# A minibinder against Ribonuclease 3

The starting design was a 94-residue minibinder that sat against Ribonuclease 3 from Clostridia through two helices. Structures and binding effects alike were computed by a model, not measured.

Target sequence: MNDFEKKIGYRFSDKKLLVNALLHSSYVHEHPRLGIGNNERLEFLGDAVLSLSCAEHLYKTVNEDEGHLTRFRARFVCEEALYLYAKEIDLGHYIFFGKGEKDAGQDRPSTLSDAFEALLGAMFLDSDFDTVKKFILKFFDAKTVGKNVSKDYKTKLQEVIQKNKGEKLSYEIISESGPAHDKKFVCKVFLNTNCVGKGVGQSKKNAEQMAAKQALELMGL

Starting design: GWFRVRIVAPPGSDADDALAEIEADAELANEVYRDRTGDPDKEGLTVEPDADDPAVFYVYIPADFPSTILAFFIVIVDEAGPRVTSRPRRVASR

Co-folded model of the target and the binder:
């Protein structure tokens, strides 16, 4: 009876694997005589399991060329997606952090995404690929992933607009500010001559993506 | 309510050293427990030697003690050499 195991729907046979997946490097650094390593090696393994699971699923279920499959895989396995998956299981609450890290780390996307991969690595070692794949597939709900994790908003917006003949998208950087090491770019996206979105980023490319993201949100997508 | 687990130190172990190590492991787990509850005085795991067998120790567990922190404690104890020989069992009192 483990409340975290109930939440994820998986019971570990070897609890050492579960505990190891939950040990952030900051905790292990503060406890050098612990005798148990941090979760980074499990993360390394989990990254491979996640990528394979996603690739296999997309190959079997999506009738598109390799370029589309690669973009779909990136959507499902990117840091932002893994962060949302980790939030669904409240993973940050269970991670062991060092004292200097605990306030910032509990909701940091890189920390939560890494721990989610470590959990997959641990589950794989405790079971098999098919078991971990079934767990991962629960998170590939298109509605959940599509709301906040698409990094290719420009492509998605273009696809939406192409359904309506004669309309063209264009992007314009309207301002650039800040010091060289902390630049801020503001971008507008236009449908023909009408501004349909505005975004801010630390690069021109990122600002364009954020403008496309806002346009999609305003369209109810 | 409370739960209790039984721990057996390796044969030939010094009882005082084993107690000190198990208590240190319990305090690591208690530190995490107190941090997560936000209560620096919250009572956590306590360790008591068996009255008759110097190799046997009992760890008392609050009913609300998180299971992932208990798993952490059991794992670090096992890595140090002692063996946890029982599942958590409910007890009437500590």
């Amino acid at each position: 009876m483990n409340d975290f195991e109930k939440k994820i729907g998986y019971r570990f046979s070897d609890k050492k694997l579960l505990v190891n997946a939950l040990l952030h490097s900051s905790y292990v650094h503060e406890h050098p005589r612990l005798g148990i390593g941090n979760n980074e090696r499990l993360e390394f393994l989990g990254d491979a399991v996640l990528s394979l699971s996603c690739a296999e699923h997309l190959y079997k279920t999506v009738n598109e060329d390799e370029g589309h499959l690669t973009r779909f895989r990136a959507r499902f396995v990117c840091e932002e997606a893994l962060y949302l998956y980790a939030k669904e299981i409240d993973l940050g609450h269970y991670i062991f952090f060092g004292k200097g890290e605990k306030d910032a780390g509990q909701d940091r996307p890189s920390t939560l995404s890494d721990a989610f991969e470590a959990l997959l690595g641990a589950m794989f070692l405790d079971s098999d690929f098919d078991t971990v794949k079934k767990f991962i597939l629960k998170f590939f709900d298109a509605k959940t992933v599509g709301k906040n994790v698409s990094k290719d908003y420009k492509t998605k917006l273009q696809e939406v607009i192409q359904k309506n003949k004669g309309e063209k998208l264009s992007y314009e950087i309207i301002s650039e500010s800040g010091p060289a090491h902390d630049k801020k770019f503001v971008c507008k996206v236009f449908l023909n001559t009408n501004c349909v979105g505005k975004g801010v980023g630390q690069s021109k490319k990122n600002a364009e993506q954020m403008a496309a993201k806002q346009a999609l949100e305003l369209m109810g997508l | 309510g409370w739960f209790r687990v039984r721990i057996v130190a390796p044969p030939g172990s010094d009882a005082d050293d084993a107690l000190a190590e198990i208590e240190a492991d319990a305090e690591l787990a208690n530190e995490v427990y107190r941090d997560r509850t936000g209560d620096p005085d919250k009572e956590g795991l306590t360790v008591e030697p068996d009255a008759d067998d110097p190799a046997v120790f009992y760890v008392y567990i609050p009913a609300d003690f998180p299971s992932t922190i208990l798993a952490f404690f059991i794992v670090i104890v096992d890595e140090a050499g002692p063996r946890v020989t029982s599942r958590p069992r409910r007890v009437a009192s500590r």

On the binder's first helix, V32 rested against target Y27 and F96, E31 and D35 formed salt bridges with target lysines, and R36 reached the target's backbone. The second helix ran from S67 and T68, near the target's N-terminus, through F72, V75 and I76 on a hydrophobic patch, to E79 beside target K16.

Each step mutated the binder's parent sequence, meaning the best design up to that point.

## The start of the second helix and its neighbors

Step 1 was L28→I/S67→A. L28 had grazed target Y27, H31 and L34, while S67 had touched target N2 and hydrogen-bonded to the backbone of D3. Predicted binding went down. I28 remained peripheral, and A67 kept only the N2 contact. Alanine has no hydroxyl, so the lost hydrogen bond was a plausible cost, although D35 gained a backbone hydrogen bond to target K102.

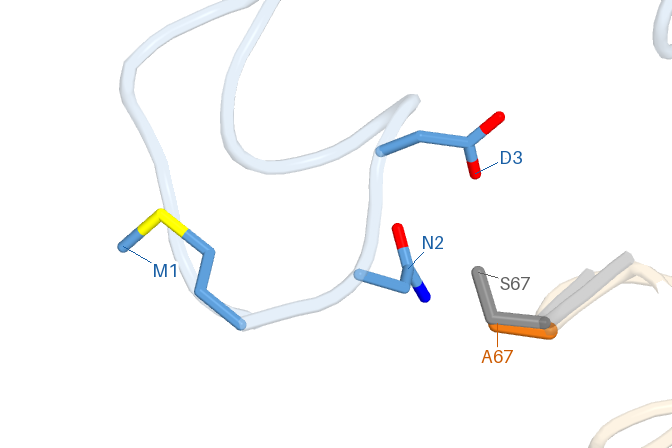
S67→A near target N2 and D3, with the old side chain gray, the new one orange and target residues blue. Here and below, any dashes link polar atoms that lie close in one sampled model; only those that persist from model to model count as bonds in the text.

Step 2 was T68→G/F72→M. T68 had lain against target F4 and Y94, and F72 against target V19, L23, Y27, L34 and F96. When these mutations entered the parent sequence, modelled binding was greatly weakened. No reliable pose emerged. Glycine removes a side chain and loosens helices, while methionine lacks a broad aromatic face, so both could have hurt.

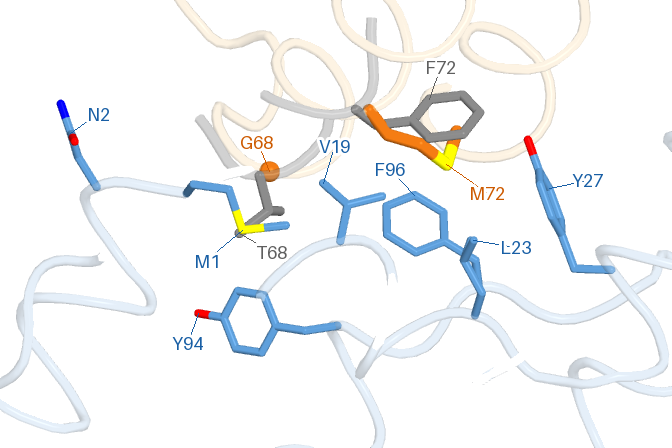
T68→G/F72→M with target V19, Y27, Y94 and F96.

Step 3, S67→N/F72→M, changed the serine beside target N2 and D3 and the same central phenylalanine. The variant was expected to bind less tightly than the parent sequence. N67 hydrogen-bonded to target D3, E5 and the backbone of F4, but M72 no longer reached L23 or L34, and T68, V75 and E79 also lost packing. The polar gains apparently could not offset a thinner hydrophobic core. The milder result than in step 2 suggested that G68 had added damage, or that N67 partly compensated.

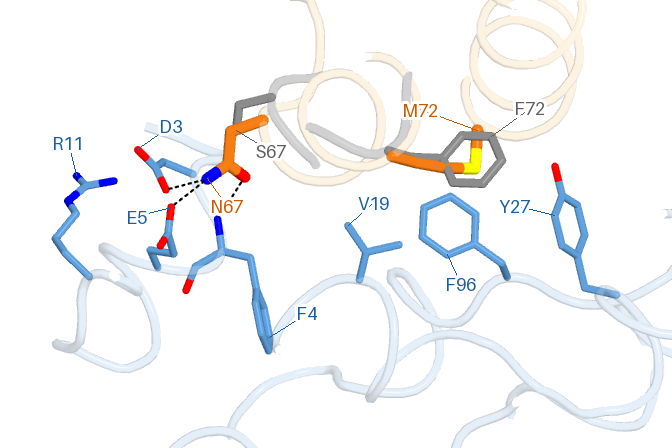
S67→N/F72→M with target D3, E5, Y27 and F96.

## The hydrophobic patch and its charged rim

Step 4 was D35→K/A71→G. D35 had paired with target K102, and A71 had brushed target V19. Predicted affinity stood far below that of the parent sequence, and the model could not place the binder with confidence. Lysine facing lysine would turn attraction into repulsion, and glycine may have destabilized the second helix.

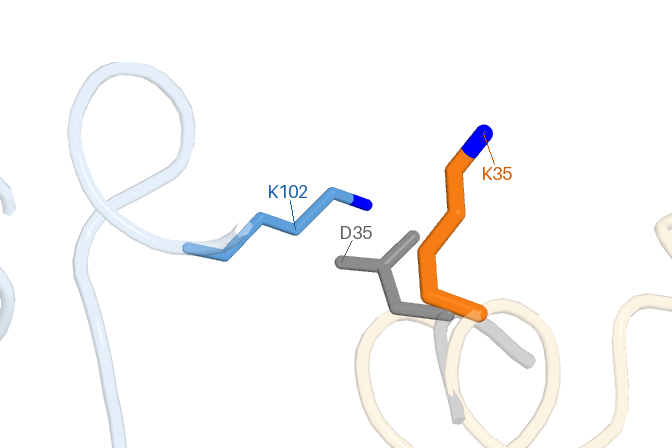
D35→K beside target K102, laid onto the parent's pose.

Step 5, L28→R/V75→D, replaced the peripheral leucine near target H31 and a valine nestled among target K15, K16, V19 and I36. The modelled interface became much weaker, with no dependable pose. Despite the nearby lysines, aspartate would probably have had to shed water against nonpolar side chains, which is costly. Arginine's share was unresolved.

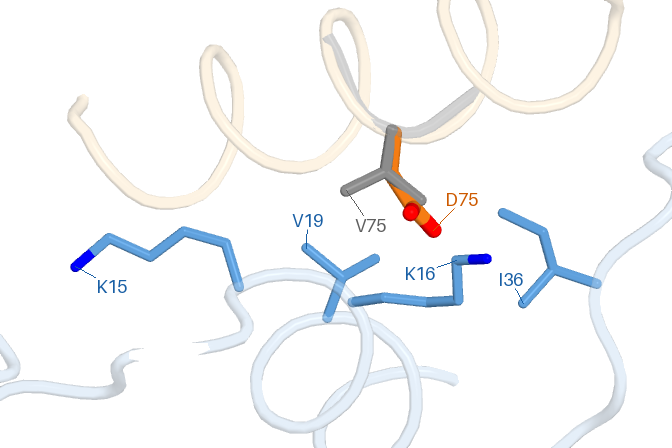
V75→D among target K15, K16, V19 and I36, laid onto the parent's pose.

Step 6 was L28→V/V32→A. L28 had only skimmed the target, whereas V32 had rested on target Y27 and F96. Calculations indicated that the pair disfavored complex formation. V28 settled against target H31, which also gained a hydrogen bond from binder E31, but A32 reached only F96. R36 shifted from target Y94 to H93 and lost its bond to I95, while F72 lost target L23. Smaller side chains may have let the binder slip.

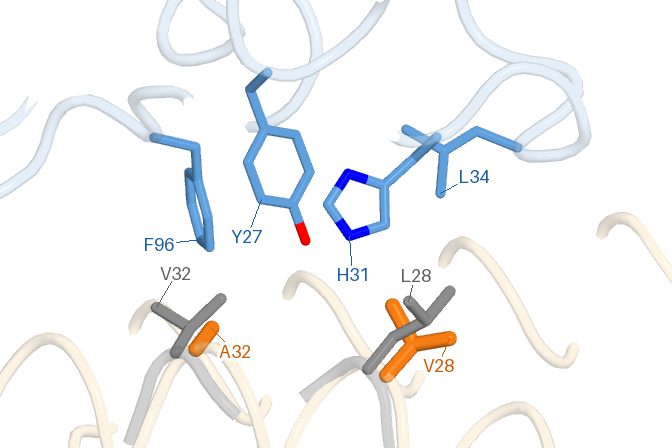
L28→V/V32→A with target Y27, H31, L34 and F96.

Step 7 was I69→Y/E79→T. I69 had hardly met target F96, while E79 had formed a salt bridge with target K16 and leaned on I36. Predicted binding fell sharply, and the pose was uncertain. Threonine cannot supply glutamate's charge or reach, and tyrosine may have been too bulky for its site.

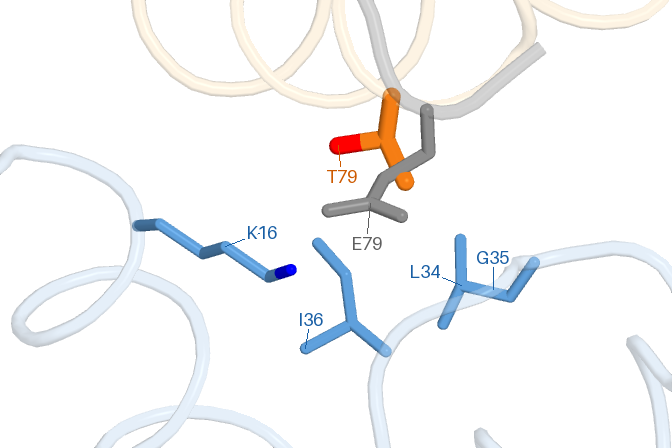
E79→T near target K16 and I36.

Step 8 was R36→E/V75→F. R36 had hydrogen-bonded to the backbone of target Y94 and I95, and V75 had sat between target K15, K16, V19 and I36. With these introduced, computed binding was severely weakened and no convincing complex formed. Glutamate cannot donate hydrogen bonds to backbone carbonyls as arginine can, and phenylalanine may have overfilled the valine's space.

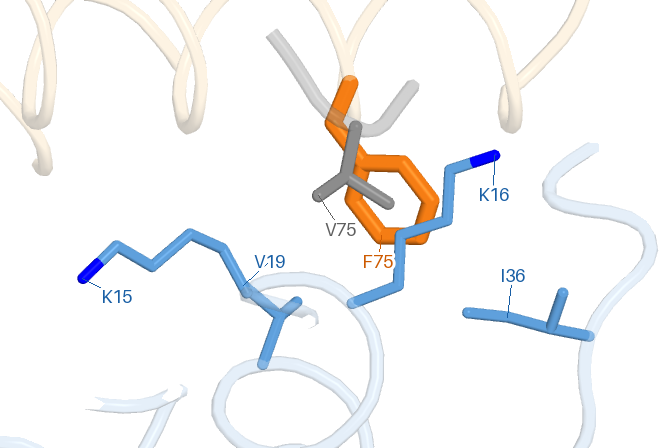
V75→F among target K15, K16, V19 and I36.

Step 9, D35→T/I76→V, changed the partner of target K102 and an isoleucine touching target L34 and I36. This variant was predicted to bind less tightly than the parent sequence. T35 still contacted K102 but without a salt bridge, and V76, one carbon shorter, reached only L34. Either loss could have explained the decline.

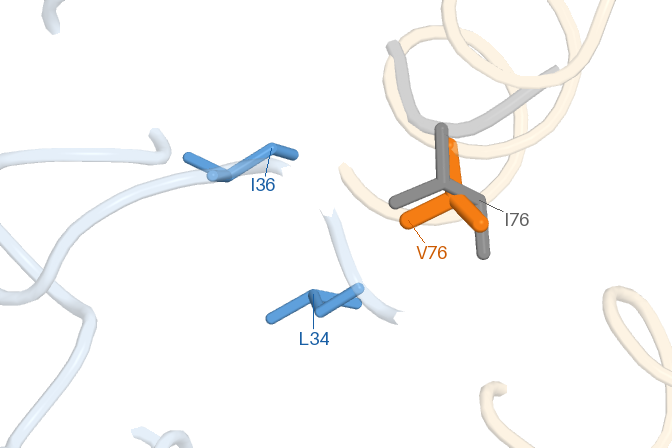
I76→V beside target L34 and I36.

## The first helix and the target's surface around F96

Step 10 was E31→P/I69→W. E31 had formed a salt bridge with target K99, and I69 had lain at the margin of target F96. Expected affinity stood far below that of the parent sequence, with no trustworthy pose. Proline removes the charge and tends to break helices. As in step 7, a large ring at position 69 may also have caused crowding.

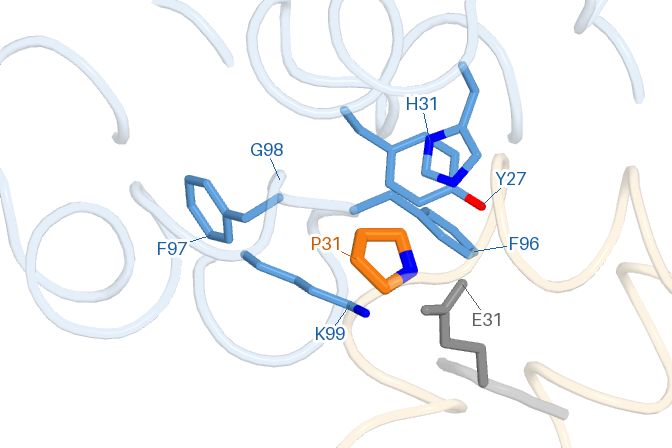
E31→P near target H31, F96 and K99, laid onto the parent's pose.

Step 11, R36→M/I76→M, replaced the arginine bonded to target Y94 and I95 and the isoleucine against target L34 and I36. The predicted interface became far weaker, and its geometry was unresolved. Methionine has much of arginine's length but none of its side-chain hydrogen-bond donors, and at position 76 it may have fitted less snugly than branched isoleucine.

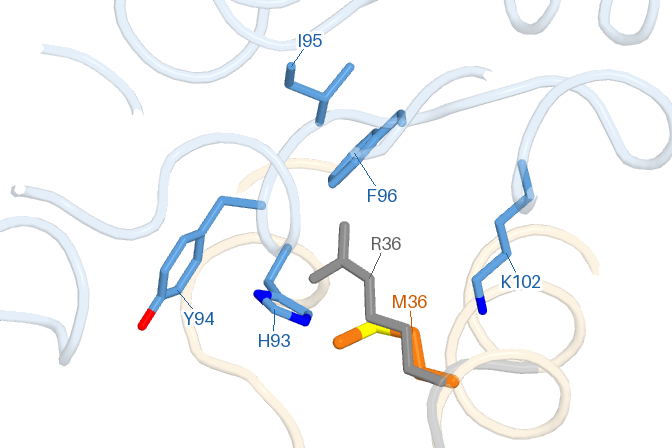
R36→M beside target H93, Y94 and I95.

Step 12 was R36→Q/F72→I, changing that same backbone-binding arginine and the ring spanning target V19 to F96. Calculations indicated that this strongly disfavored complex formation, and they gave no secure pose. Glutamine is polar but shorter and uncharged, while isoleucine probably could not cover the ring's footprint.

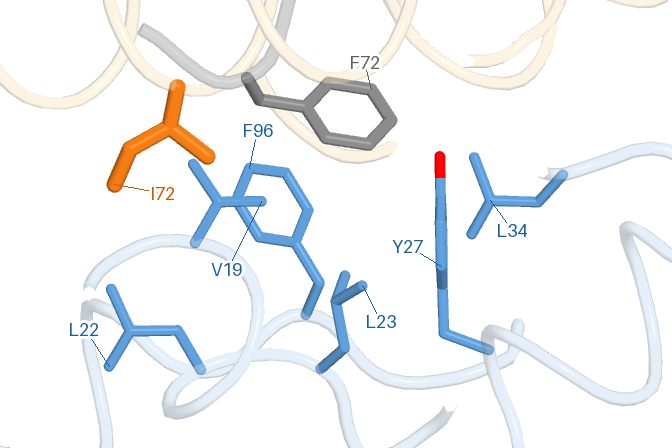
F72→I among target V19, L23, Y27, L34 and F96.

## Framework positions and the two contact helices

Step 13 was Y33→F/F65→L. Neither Y33, in the first helix, nor F65, in a loop, had made steady contact with the target. Predicted binding went up. F33 still made none, and L65 just brushed target M1. R36, however, gained packing and a backbone hydrogen bond with target H93, while S67 lost its packing against target N2. Changes within the binder may have seated the first helix better, though neither mutation could be credited alone. This variant became the parent sequence.

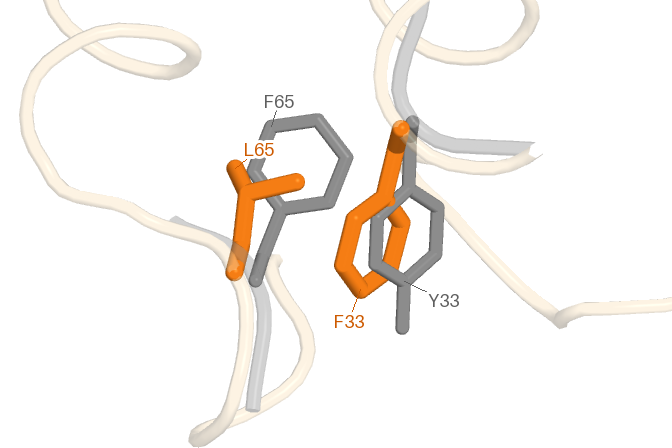
Y33→F/F65→L, with no target residue close enough to be drawn.

Step 14, D35→M/F72→W, changed the aspartate paired with target K102 and the ring on the target's hydrophobic patch. In the new parent sequence, these greatly weakened modelled binding and left no credible pose. The salt bridge was no longer possible, and tryptophan, although aromatic, may have been the wrong size and shape.

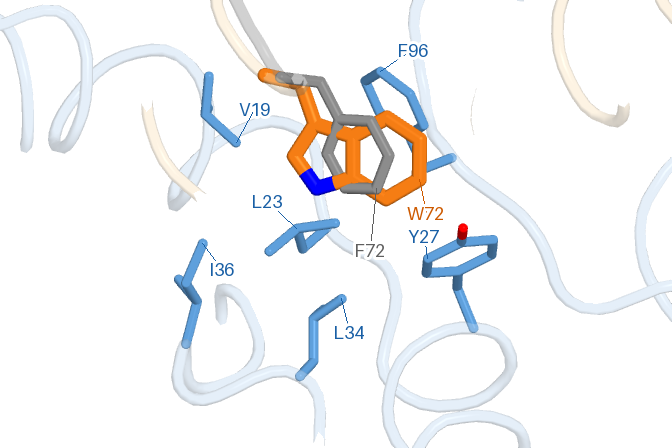
F72→W among target V19, L23, Y27, L34 and F96, laid onto the parent's pose.

Step 15 was A71→L/E79→I. A71 had lightly touched target K15 and V19, and E79 had paired with target K16 and touched I36. The variant was expected to bind far less tightly than the parent sequence. L71 met target K15, L18 and V19, and I79 met target K16, G35 and I36, but the salt bridge was gone. T68 lost target L22, F72 lost V19 and V75 lost I36. Leucine may have propped the helix away from the surface.

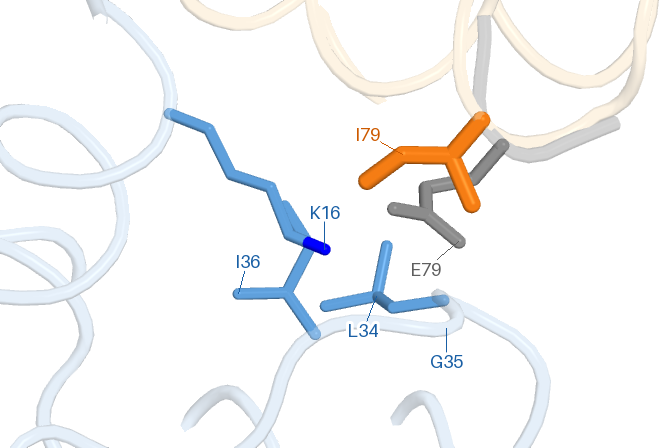
E79→I beside target K16, G35 and I36.

Step 16 was R36→K/V75→I. R36 had by now hydrogen-bonded to the backbone of target H93, Y94 and I95, and V75 still touched target K15, K16, V19 and I36. Although both mutations were conservative, computed affinity stood far below that of the parent sequence. K36 kept H93 and I95 but lost Y94, I75 lost K15, and F72 lost target L23. Charge alone seemed insufficient to replace arginine's branched set of donors, though the extra carbon at position 75 may also have disturbed the fit.

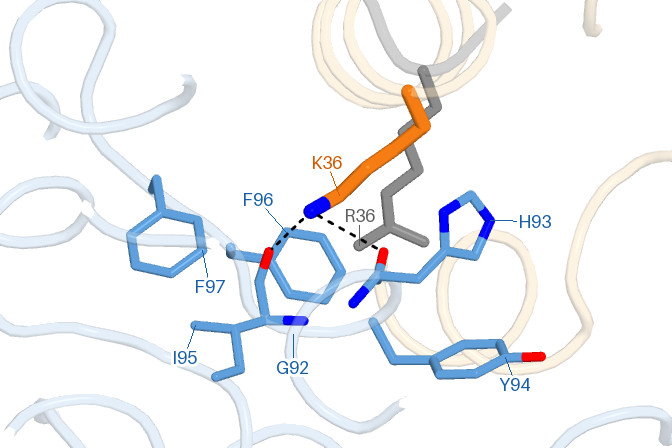
R36→K beside target H93, Y94 and I95.

Step 17, A15→H/D78→E, changed one residue in each helix, neither in steady contact with the target. The predicted interface became stronger. The new residues also stayed clear of the target, so contacts did not explain the gain. Glutamate generally suits helices better than aspartate, which offered one possible reason. Both mutations were carried into the parent sequence.

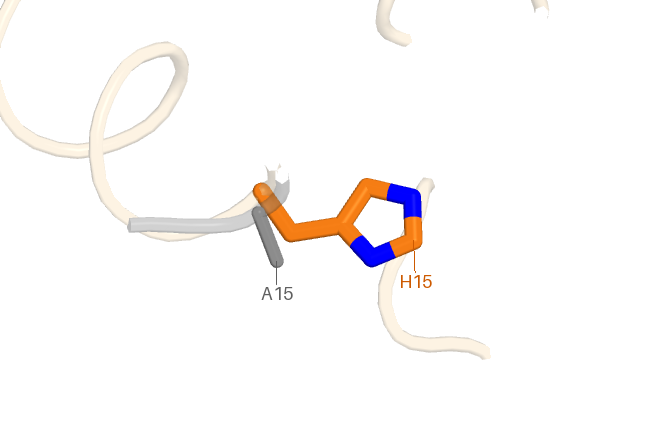
A15→H, with no target residue close enough to be drawn.

Step 18 was R36→V/A71→L. R36 had held target H93 through I95, and A71 had skimmed target K15 and V19. Calculations indicated that the pair strongly disfavored complex formation. V36 lost all those bonds and merely grazed target K102. L71 again met target K15, L18 and V19, and again T68 lost target L22 and F72 lost V19, with T68 also losing F4. That repetition supported the idea that leucine displaced its neighbors, on top of the loss of arginine.

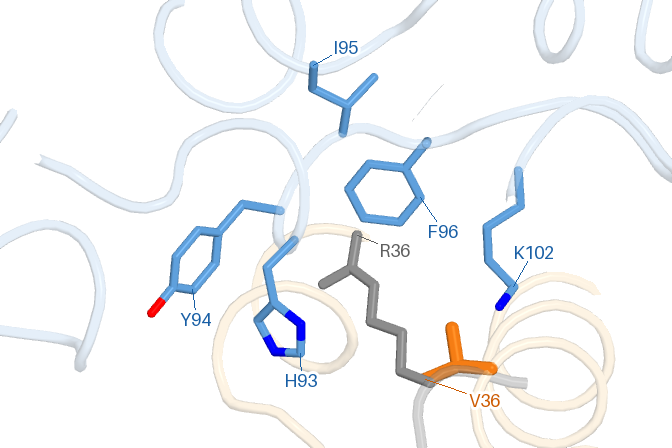
R36→V near target H93, Y94, I95 and K102.

## What this target wants from a binder

The best design came from step 17 and carried A15→H/Y33→F/F65→L/D78→E. It had a confidently modelled interface and was predicted to bind far better than the start.

Final design: GWFRVRIVAPPGSDHDDALAEIEADAELANEVFRDRTGDPDKEGLTVEPDADDPAVFYVYIPADLPSTILAFFIVIVEEAGPRVTSRPRRVASR

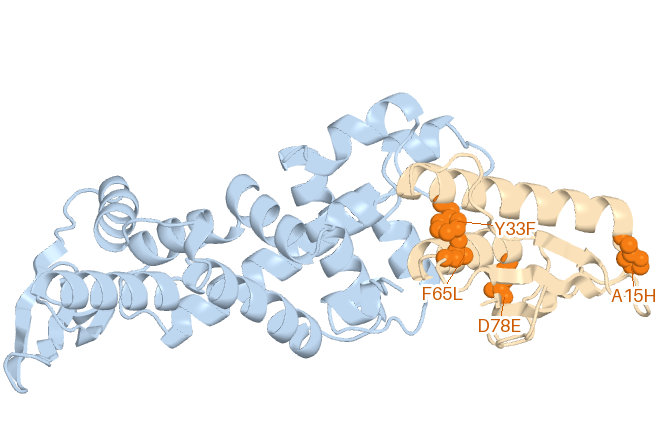
The final complex, with the target pale blue, the binder pale orange and side chains that differ from the start as orange spheres.

The predictions favored a closely fitted hydrophobic center. Binder position 72 suited phenylalanine, covering target V19, L23, Y27, L34 and F96. Around it they favored compact, branched side chains: V32 on target Y27 and F96, T68 on F4 and L22, V75 on V19 and I36, and I76 on L34, with a small alanine at position 71.

At the rim they favored arginine at position 36 for the backbone of target H93 to I95, acidic residues at 35 and 79 for target K102 and K16, and a hydrogen-bonding side chain at 67 for target D3.

Mutations always came in pairs, so these individual preferences remained inferences. The predictions argued against replacing R36 or F72, removing those salt bridges, putting charge at position 75, adding bulk at 69, 71 or 75, and placing glycine or proline in the contact helices. Both predicted gains came from leaving the main contact residues intact and changing positions with little or no contact with the target.